# A helical minibinder against a putative pre-16S rRNA nuclease

The starting design was a 90-residue minibinder that laid its third helix across the putative pre-16S rRNA nuclease of Neisseria meningitidis serogroup B, with support from its second helix.

Target sequence: MHKIPKGTALAFDFGEARIGVAQGDAELGLSHPLSTVTGGSNDEKFAAIAKLVQEWQPRYFVVGLPVHTDGTKHEMTHLSRKFGRRLNGRFNLPVYWVDERLSSVYAESLLSEAQVFGKKRKSVLDQVAAQAILHGFFEGGPAECFNGREG

Starting binder sequence: SKEDEELKREIREYIKETEEIIKELKKFMRENGKYGDNDMVKEIEEKFEELKEKFRKGGDLRLLALLAAMLKSGIKWIFNLAKDIVERNQ

A model of the two together, with the target as the first chain:
Amino acid sequence: MHKIPKGTALAFDFGEARIGVAQGDAELGLSHPLSTVTGGSNDEKFAAIAKLVQEWQPRYFVVGLPVHTDGTKHEMTHLSRKFGRRLNGRFNLPVYWVDERLSSVYAESLLSEAQVFGKKRKSVLDQVAAQAILHGFFEGGPAECFNGREG
Amino acid sequence: SKEDEELKREIREYIKETEEIIKELKKFMRENGKYGDNDMVKEIEEKFEELKEKFRKGGDLRLLALLAAMLKSGIKWIFNLAKDIVERNQ
């Protein structure tokens, strides 16, 4: 759980209407918000993500897993897992799912600042949430990995 | 090599542009009284200094070029947010 992959990453706060995106690098300890992916269809959303992948050339993906605080299943948990498997299938890069309940003090500070801003702009809040997910991953929080390349 | 020199030129350009954006952002924040030292700005500045040091030491140029572009993107995002906040409050 302490081994963080080398190279840059894209992180996602998945939602059906909007997907918040952040980018970062663990060696620099850098994470910051990037953009919001929208679109009516999966094809439109993945076309937008493909542009980000081409531009930033990530070595892996990080996806937040929303779960209830008591650990019970959440409808979005299943959709977030499906989204991550699609990322792996489309781009052939490893995917890490991170439990969104396990944020750090710094990640909570980012979200508090974003709430001041984000009540006026939903896309800002989504992007900062993705940044918090990535930051938590870099601090070695528990993550589930999937890489379907191995046969 | 020829690719190496092109990457070095890109990194230097990203560094120069990032320095200019940080300078302008700090001036903007001071003139508008909305922000003192912002934690996000401070974080990017610290990582920017680390990037410059890695570049001087001769790290992986393709990786450094991507990180330089990423830092420029990050500081521009912060600046755009700061401008948006000031405009909405005026």
């Amino acid at each position: 759980m302490h081994k963080i992959p080398k190279g840059t990453a894209l992180a996602f706060d998945f939602g059906e209407a909007r997907i918040g995106v952040a980018q970062g690098d663990a060696e620099l300890g850098l994470s910051h918000p990037l953009s919001t992916v929208t679109g009516g269809s999966n094809d439109e959303k993945f076309a937008a993500i493909a542009k980000l992948v081409q531009e930033w050339q990530p070595r892996y993906f990080v996806v937040g897993l929303p779960v209830h605080t008591d650990g019970t299943k959440h409808e979005m948990t299943h959709l977030s897992r499906k989204f991550g498997r699609r990322l792996n299938g489309r781009f052939n890069l490893p995917v890490y799912w991170v439990d969104e309940r396990l944020s750090s003090v710094y990640a909570e500070s980012l979200l508090s600042e974003a709430q001041v801003f984000g009540k006026k702009r939903k896309s800002v809040l989504d992007q900062v949430a993705a940044q918090a997910i990535l930051h938590g991953f870099f601090e070695g929080g528990p993550a589930e990995c999937f890489n379907g390349r191995e046969g | 090599s020829k690719e190496d020199e092109e990457l070095k030129r890109e990194i230097r350009e990203y560094i120069k542009e990032t320095e200019e954006i940080i300078k302008e952002l700090k001036k903007f924040m001071r003139e508008n009284g909305k922000y003192g030292d912002n934690d996000m700005v401070k974080e990017i500045e610290e990582k920017f200094e680390e990037l410059k040091e890695k570049f001087r030491k001769g790290g992986d140029l393709r990786l450094l070029a991507l990180l330089a572009a990423m830092l420029k993107s990050g500081i521009k995002w912060i600046f755009n947010l700061a401008k948006d906040i000031v405009e909405r409050n005026q």

Early in helix 3, binder L67, M70 and L71 rested on the target's strands around L28 and L30, while binder A69 and S73 met target W56. Binder W77 lay against target P33, V124 and V128, and the end of the helix reached the target loop around F117 and K120. Binding was never measured, and every structure and effect described here was computed. Each design was made from the best one so far, the incumbent, and compared with it.

## Around the target's strands and W56

The first design combined L51->K in helix 2 with N89->Q at the end of helix 3, replacing residues that had no lasting contact with the target. Once these were introduced, the protein became a weaker predicted binder. It could not be placed on the target with confidence, so contacts offered no explanation. Losing a leucine may have loosened the helical bundle, but the substitutions were not separated.

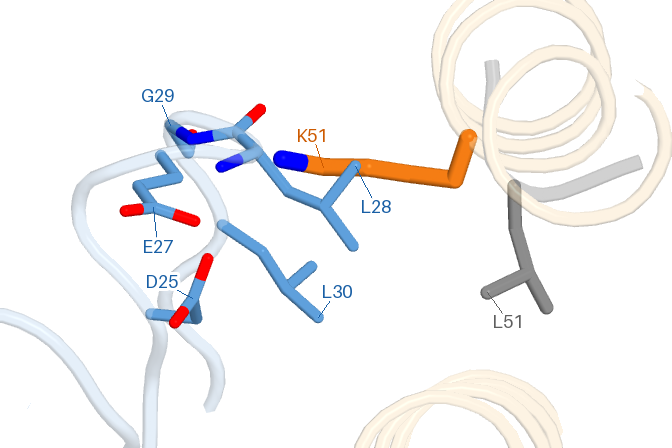
L51->K, with the variant laid onto the earlier design's pose, showing the old side chain in gray, the new one in orange and target D25 and E27 to L30 in blue. Dashes in these pictures mark polar contacts in a single prediction; only those that persist from model to model count as bonds in the text.

L67->G removed a helix 3 side chain that had leaned on target L28. This variant was predicted to be strongly affinity-enhancing, and it became the incumbent. The glycine only grazed target L28 and L30, but binder I44 now reached target H32 and binder L63 reached target E27, although binder M70 lost a backbone hydrogen bond to target H32. Glycine usually destabilizes a helix, so the likely benefit was room: the leucine may have propped the two surfaces apart.

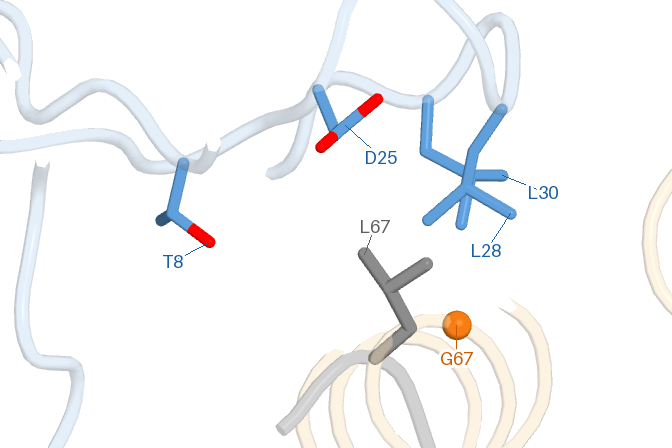
L67->G beside target T8, D25, L28 and L30.

The next design paired D39->N, at a helix 2 acid close to the similarly charged target E113, with A69->K, at a helix 3 alanine touching target W56. What the pair did was boost predicted binding, and both were kept. Binder N39 hardly met target E113, and binder N38 lost its hydrogen bond to it. Binder K69 lay on target W56, now joined by binder M70, and hydrogen-bonded to the backbone of target E55. Relief of charge repulsion, the lysine's longer reach, or both could have been responsible.

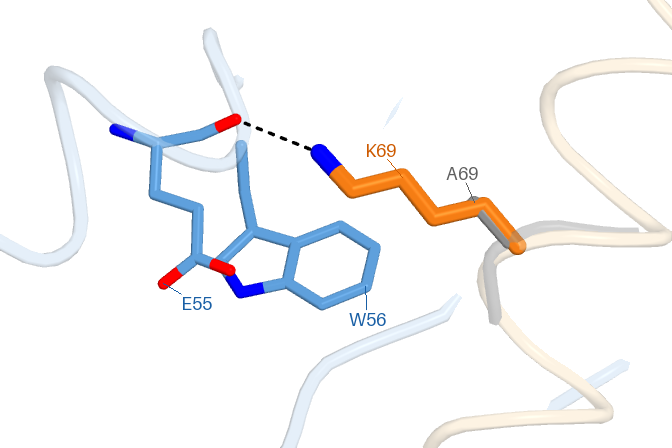
A69->K beside target E55 and W56.

E43->S shortened a helix 2 residue that brushed target Y106, while M70->W replaced the methionine nestled among target T8, Q23, G24, D25, L30 and W56. Predicted binding by this variant trailed far behind that of the incumbent. No reliable placement emerged. A rigid indole plausibly could not fit where the flexible methionine had, though the serine may have contributed.

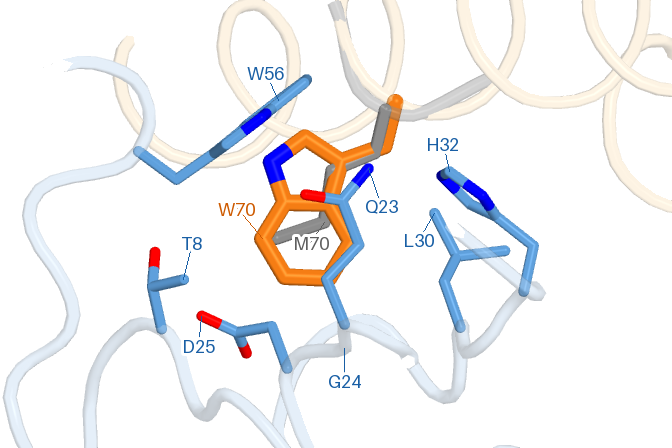
M70->W among target T8, Q23, G24, D25, L30, H32 and W56.

L63->F enlarged a residue early in helix 3 that rested against target E27 and L28. It went down as a predicted regression from the incumbent. The phenylalanine kept both partners, while binder K47 lost its hydrogen bond to the backbone of target G29. The ring seemingly shifted the fit without finding any new partner.

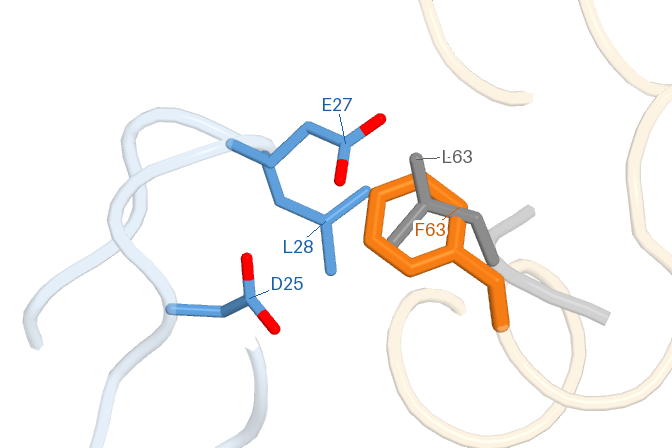
L63->F beside target D25, E27 and L28.

## The binder's loop and the end of helix 3

K34->Y changed a residue in the loop between binder helices 1 and 2 that made no persistent target contact. With it on the binder, computed binding was essentially flat against the incumbent. The tyrosine found no partner either, which probably explained the indifference, and it was not kept.

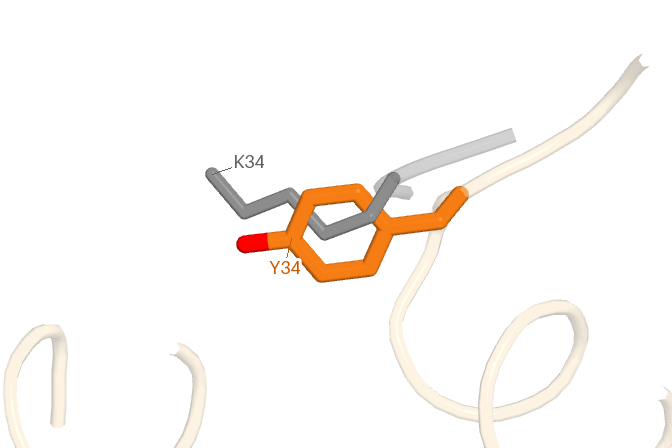
K34->Y, with no target residue close enough to be drawn.

D37->V, at another loop position without a steady partner, came with R88->E, at a helix 3 arginine lying against target K120. Once both were introduced, the design became a tighter predicted binder and took over as the incumbent. Binder V37 stayed unengaged, and binder E88 lightly skirted target F117, G118, K119 and K120. An acid should suit that lysine-bearing loop better than an arginine, but E88 formed no salt bridge, and the valine's share was unknown.

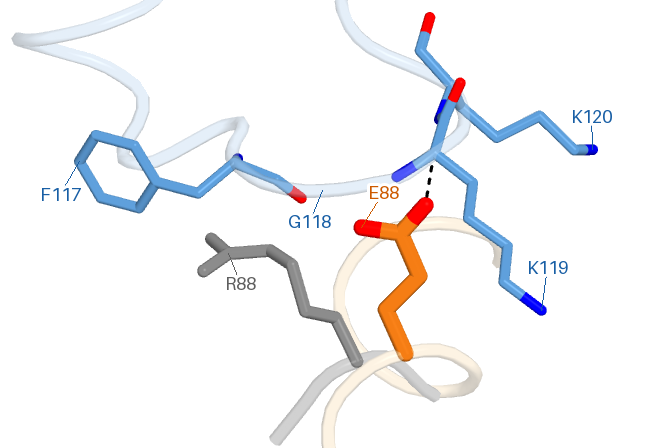
R88->E beside target F117, G118, K119 and K120.

## Helix 3 across the target's strands

L71->R replaced a leucine resting on target L30, and W77->F replaced the tryptophan that contacted target P33, V124 and V128 and hydrogen-bonded to target Q127. The variant was predicted to be sharply affinity-lowering. The arginine scarcely reached L30, and the phenylalanine held only P33 and V124. Other contacts shifted too, with binder S73 bonding to target H32 as binder I44 let go of it. A charge beside a hydrophobic patch and a smaller ring lacking the indole NH were both plausible costs.

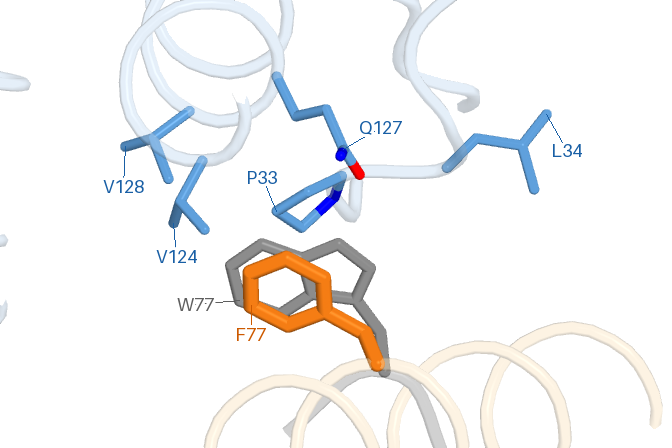
W77->F with target P33, L34, V124, Q127 and V128.

Two methionines changed together in M40->Y and M70->L. The first had met target L110 from helix 2, and the second had filled the site between the target's strands and W56. Their effect, basically, was to reduce modelled binding. The tyrosine made only glancing contact with L110, and the leucine kept target Q23, G24, L30 and W56 but missed T8 and D25. Methionine's unbranched chain may have fitted either site better.

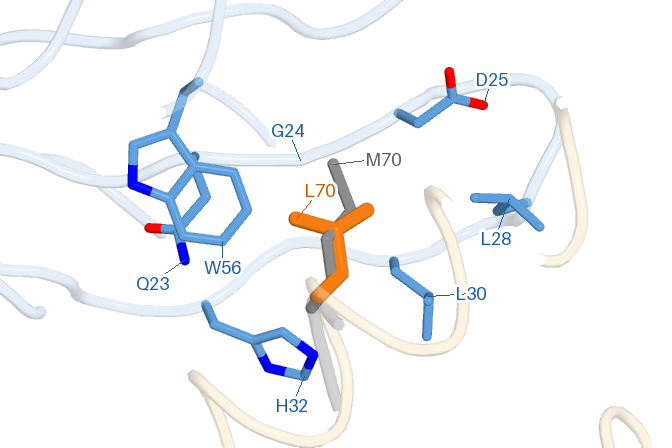
M70->L among target Q23, G24, D25, L28, L30, H32 and W56.

L63->F returned alongside L71->A, replacing leucines that had touched target E27 and L28, and target L30, respectively. Predicted binding by this variant fell short of the incumbent's. Binder F63 kept the same partners, while binder A71 nearly lost target L30. Binder I44 left target H32, and binder K47 again lost its bond to target G29, though a few contacts formed elsewhere. Since L63->F had been unfavorable alone, any cost of the alanine remained uncertain.

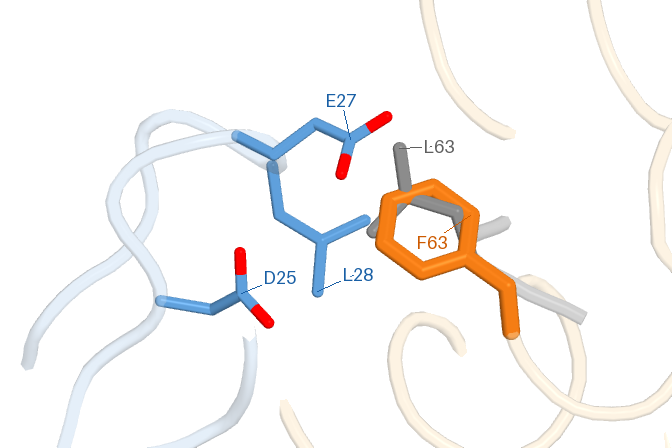
L63->F near target D25, E27 and L28.

K47->L replaced the helix 2 lysine that bonded to the backbone of target G29 and touched target L30, and L66->Y replaced a helix 3 leucine on target L28. This entry showed no real predicted change from the incumbent and was set aside. Binder L47 kept only the L30 contact. Binder Y66 spread over target T8, G24, D25, L28 and W56, hydrogen-bonding to Q23 and the G24 backbone, while binder M70 gave up T8 and D25. The tyrosine may have partly traded contacts with the methionine, or the two substitutions may have offset each other.

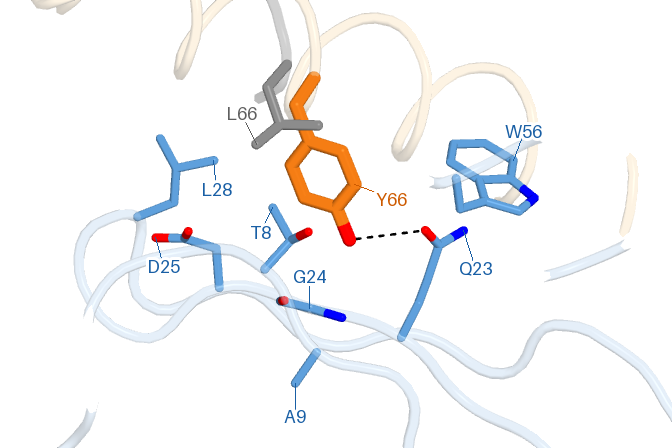
L66->Y among target T8, A9, Q23, G24, D25, L28 and W56.

M70->R put a charge in the methionine's site on the target's strands, while D84->E lengthened a helix 3 acid salt-bridged to target K120. With these on the binder, predicted binding was far down against the incumbent. Yet the arginine retained the methionine's neighbors, hydrogen-bonded to target T8, Q23 and the G24 backbone, and formed a salt bridge with target D25. Binder E84 exchanged its salt bridge for a backbone hydrogen bond with target R121, and binder W77 slipped off target V128. Stripping water from the arginine may have cost more than its bonds repaid, although the lost K120 bridge could also have mattered.

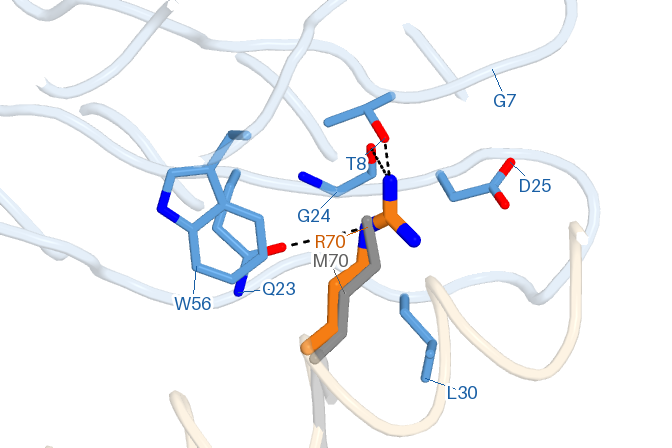
M70->R among target G7, T8, Q23, G24, D25, L30 and W56.

K47->Y and L63->H placed rings where the lysine had met target G29 and L30 and the leucine had met target E27 and L28. Once they were in, the design became a much weaker predicted binder. Both new residues kept those partners, including the hydrogen bond to the G29 backbone, so the contacts did not explain the drop. It was at least consistent with a ring being unwelcome at binder position 63.

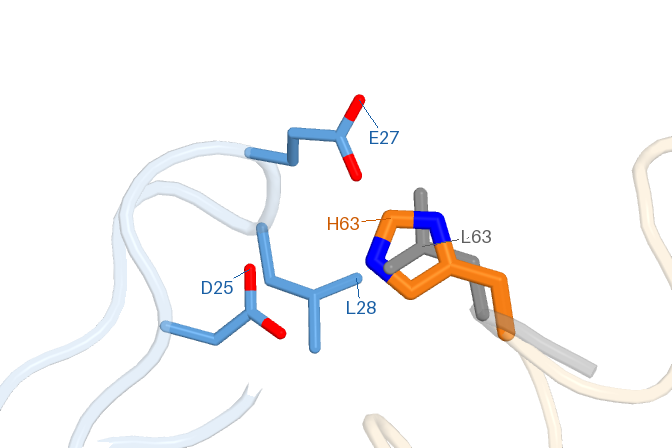
L63->H beside target D25, E27 and L28.

W77->V changed only the tryptophan that spanned target P33, V124, Q127 and V128. This variant was computed to be affinity-lowering. The valine touched target P33 and L34 but lost the target helix, including the hydrogen bond to Q127. The site appeared to reward a side chain large enough to bridge strand and helix.

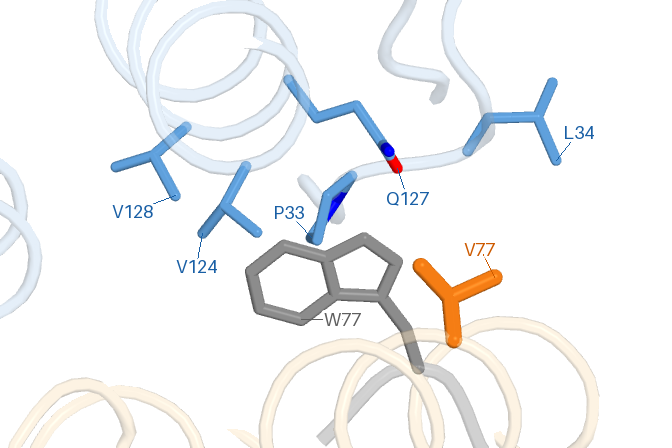
W77->V with target P33, L34, V124, Q127 and V128.

## The flanks of the interface and helix 1

I44->L swapped the helix 2 isoleucine resting on target H32 for its isomer. What this did was leave expected binding about as it was, and the isoleucine stayed. The leucine merely brushed H32, suggesting that close packing there mattered little.

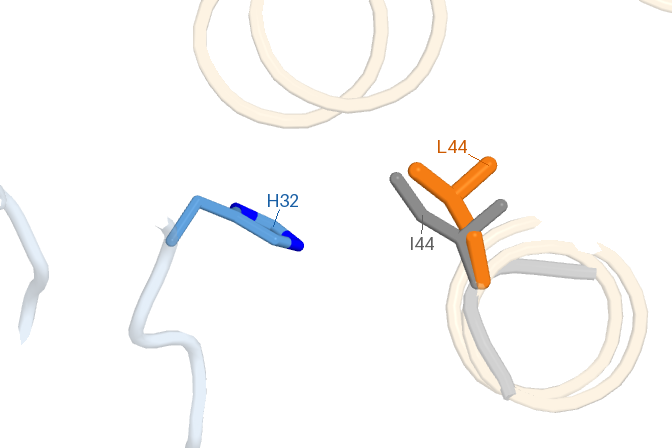
I44->L beside target H32.

K27->E in binder helix 1 and V41->I in helix 2 altered residues with no regular target partner. Modelled binding by the variant resembled that of the incumbent, which remained in place. Neither new side chain engaged the target, presumably the reason so little changed.

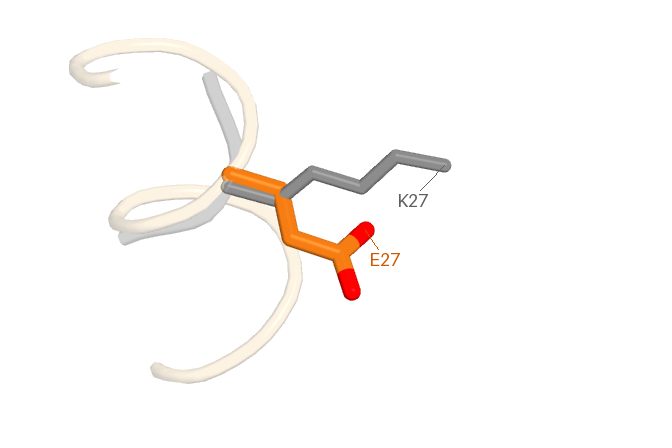
Binder K27->E, with no target residue near enough to be drawn.

K8->E reversed another helix 1 charge that lacked a stable target contact. It went down as no appreciable predicted change from the incumbent and was not carried forward. The glutamate also had no partner, so its charge was probably too remote to matter.

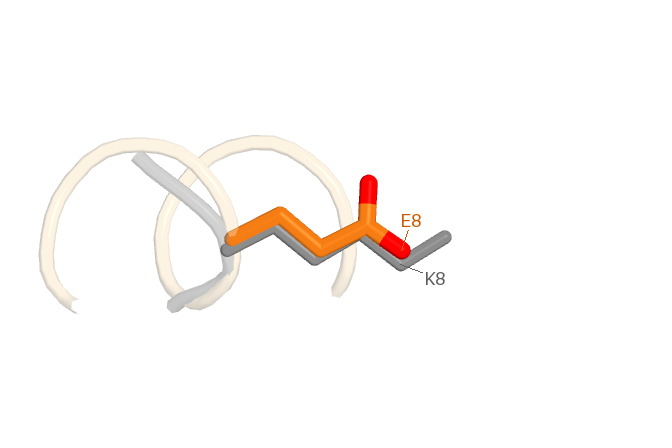
Binder K8->E, with no target residue within drawing range.

G36->D changed a binder loop glycine that grazed target E113 and A114, and L66->F changed the helix 3 leucine on target L28. With both on the binder, predicted binding was about level with the incumbent, which held its place. Binder D36 and M40 now met target F117, and binder F66 covered target T8, G24, D25, L28 and W56. Binder M70 traded target T8 and D25 for S31 and H32, while binder I44 lost H32. As with tyrosine, a ring at position 66 seemed to redistribute the packing.

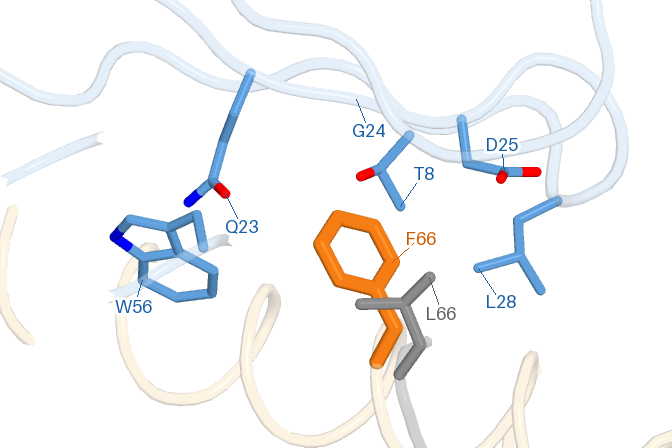
L66->F among target T8, Q23, G24, D25, L28 and W56.

## The interface as a whole

The best design carried D37->V, D39->N, L67->G, A69->K and R88->E. It was predicted to bind far better than the start, with a confidently modelled interface.

Its sequence: SKEDEELKREIREYIKETEEIIKELKKFMRENGKYGVNNMVKEIEEKFEELKEKFRKGGDLRLLALGAKMLKSGIKWIFNLAKDIVEENQ

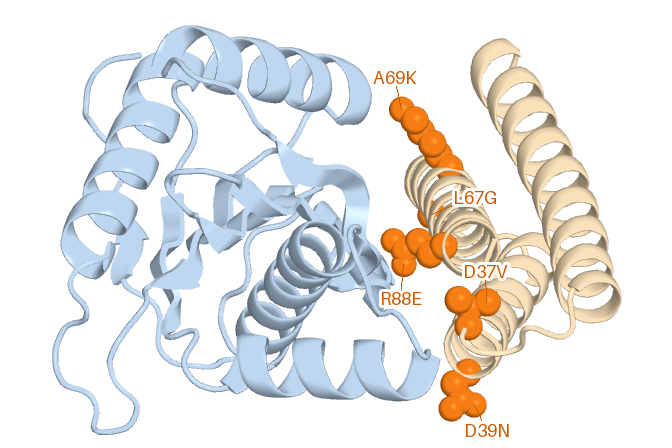
The whole final complex, with the target in pale blue, the binder in pale orange and the side chains that differ from the start as orange spheres.

The predictions favored a binder whose third helix lay close against the target's strands, anchored by a flexible methionine at 70 and by a tryptophan at 77 bridging target P33 and the helix bearing Q127. Glycine in place of leucine at 67 gave the one large gain attributable to a single substitution. Binder leucines at 63, 66 and 71 covered target L28 and L30, with M40, I44 and K47 supporting from helix 2. Farther along, binder L81 and I85 met target V116, and binder D84 paired with target K120.

At the edges, the predictions favored lysine at 69 with a neutral residue at 39, and glutamate at 88 with valine at 37, though only as pairs. They disfavored phenylalanine at 63 and valine at 77. Combined substitutions also argued, less directly, against replacing M70 with a bulky, branched or charged residue, against histidine at 63, and against arginine at 71 with phenylalanine at 77. Designs with a ring at 66 or a charge reversal on helix 1 brought no predicted gain, and added contacts alone were a poor guide to a better design.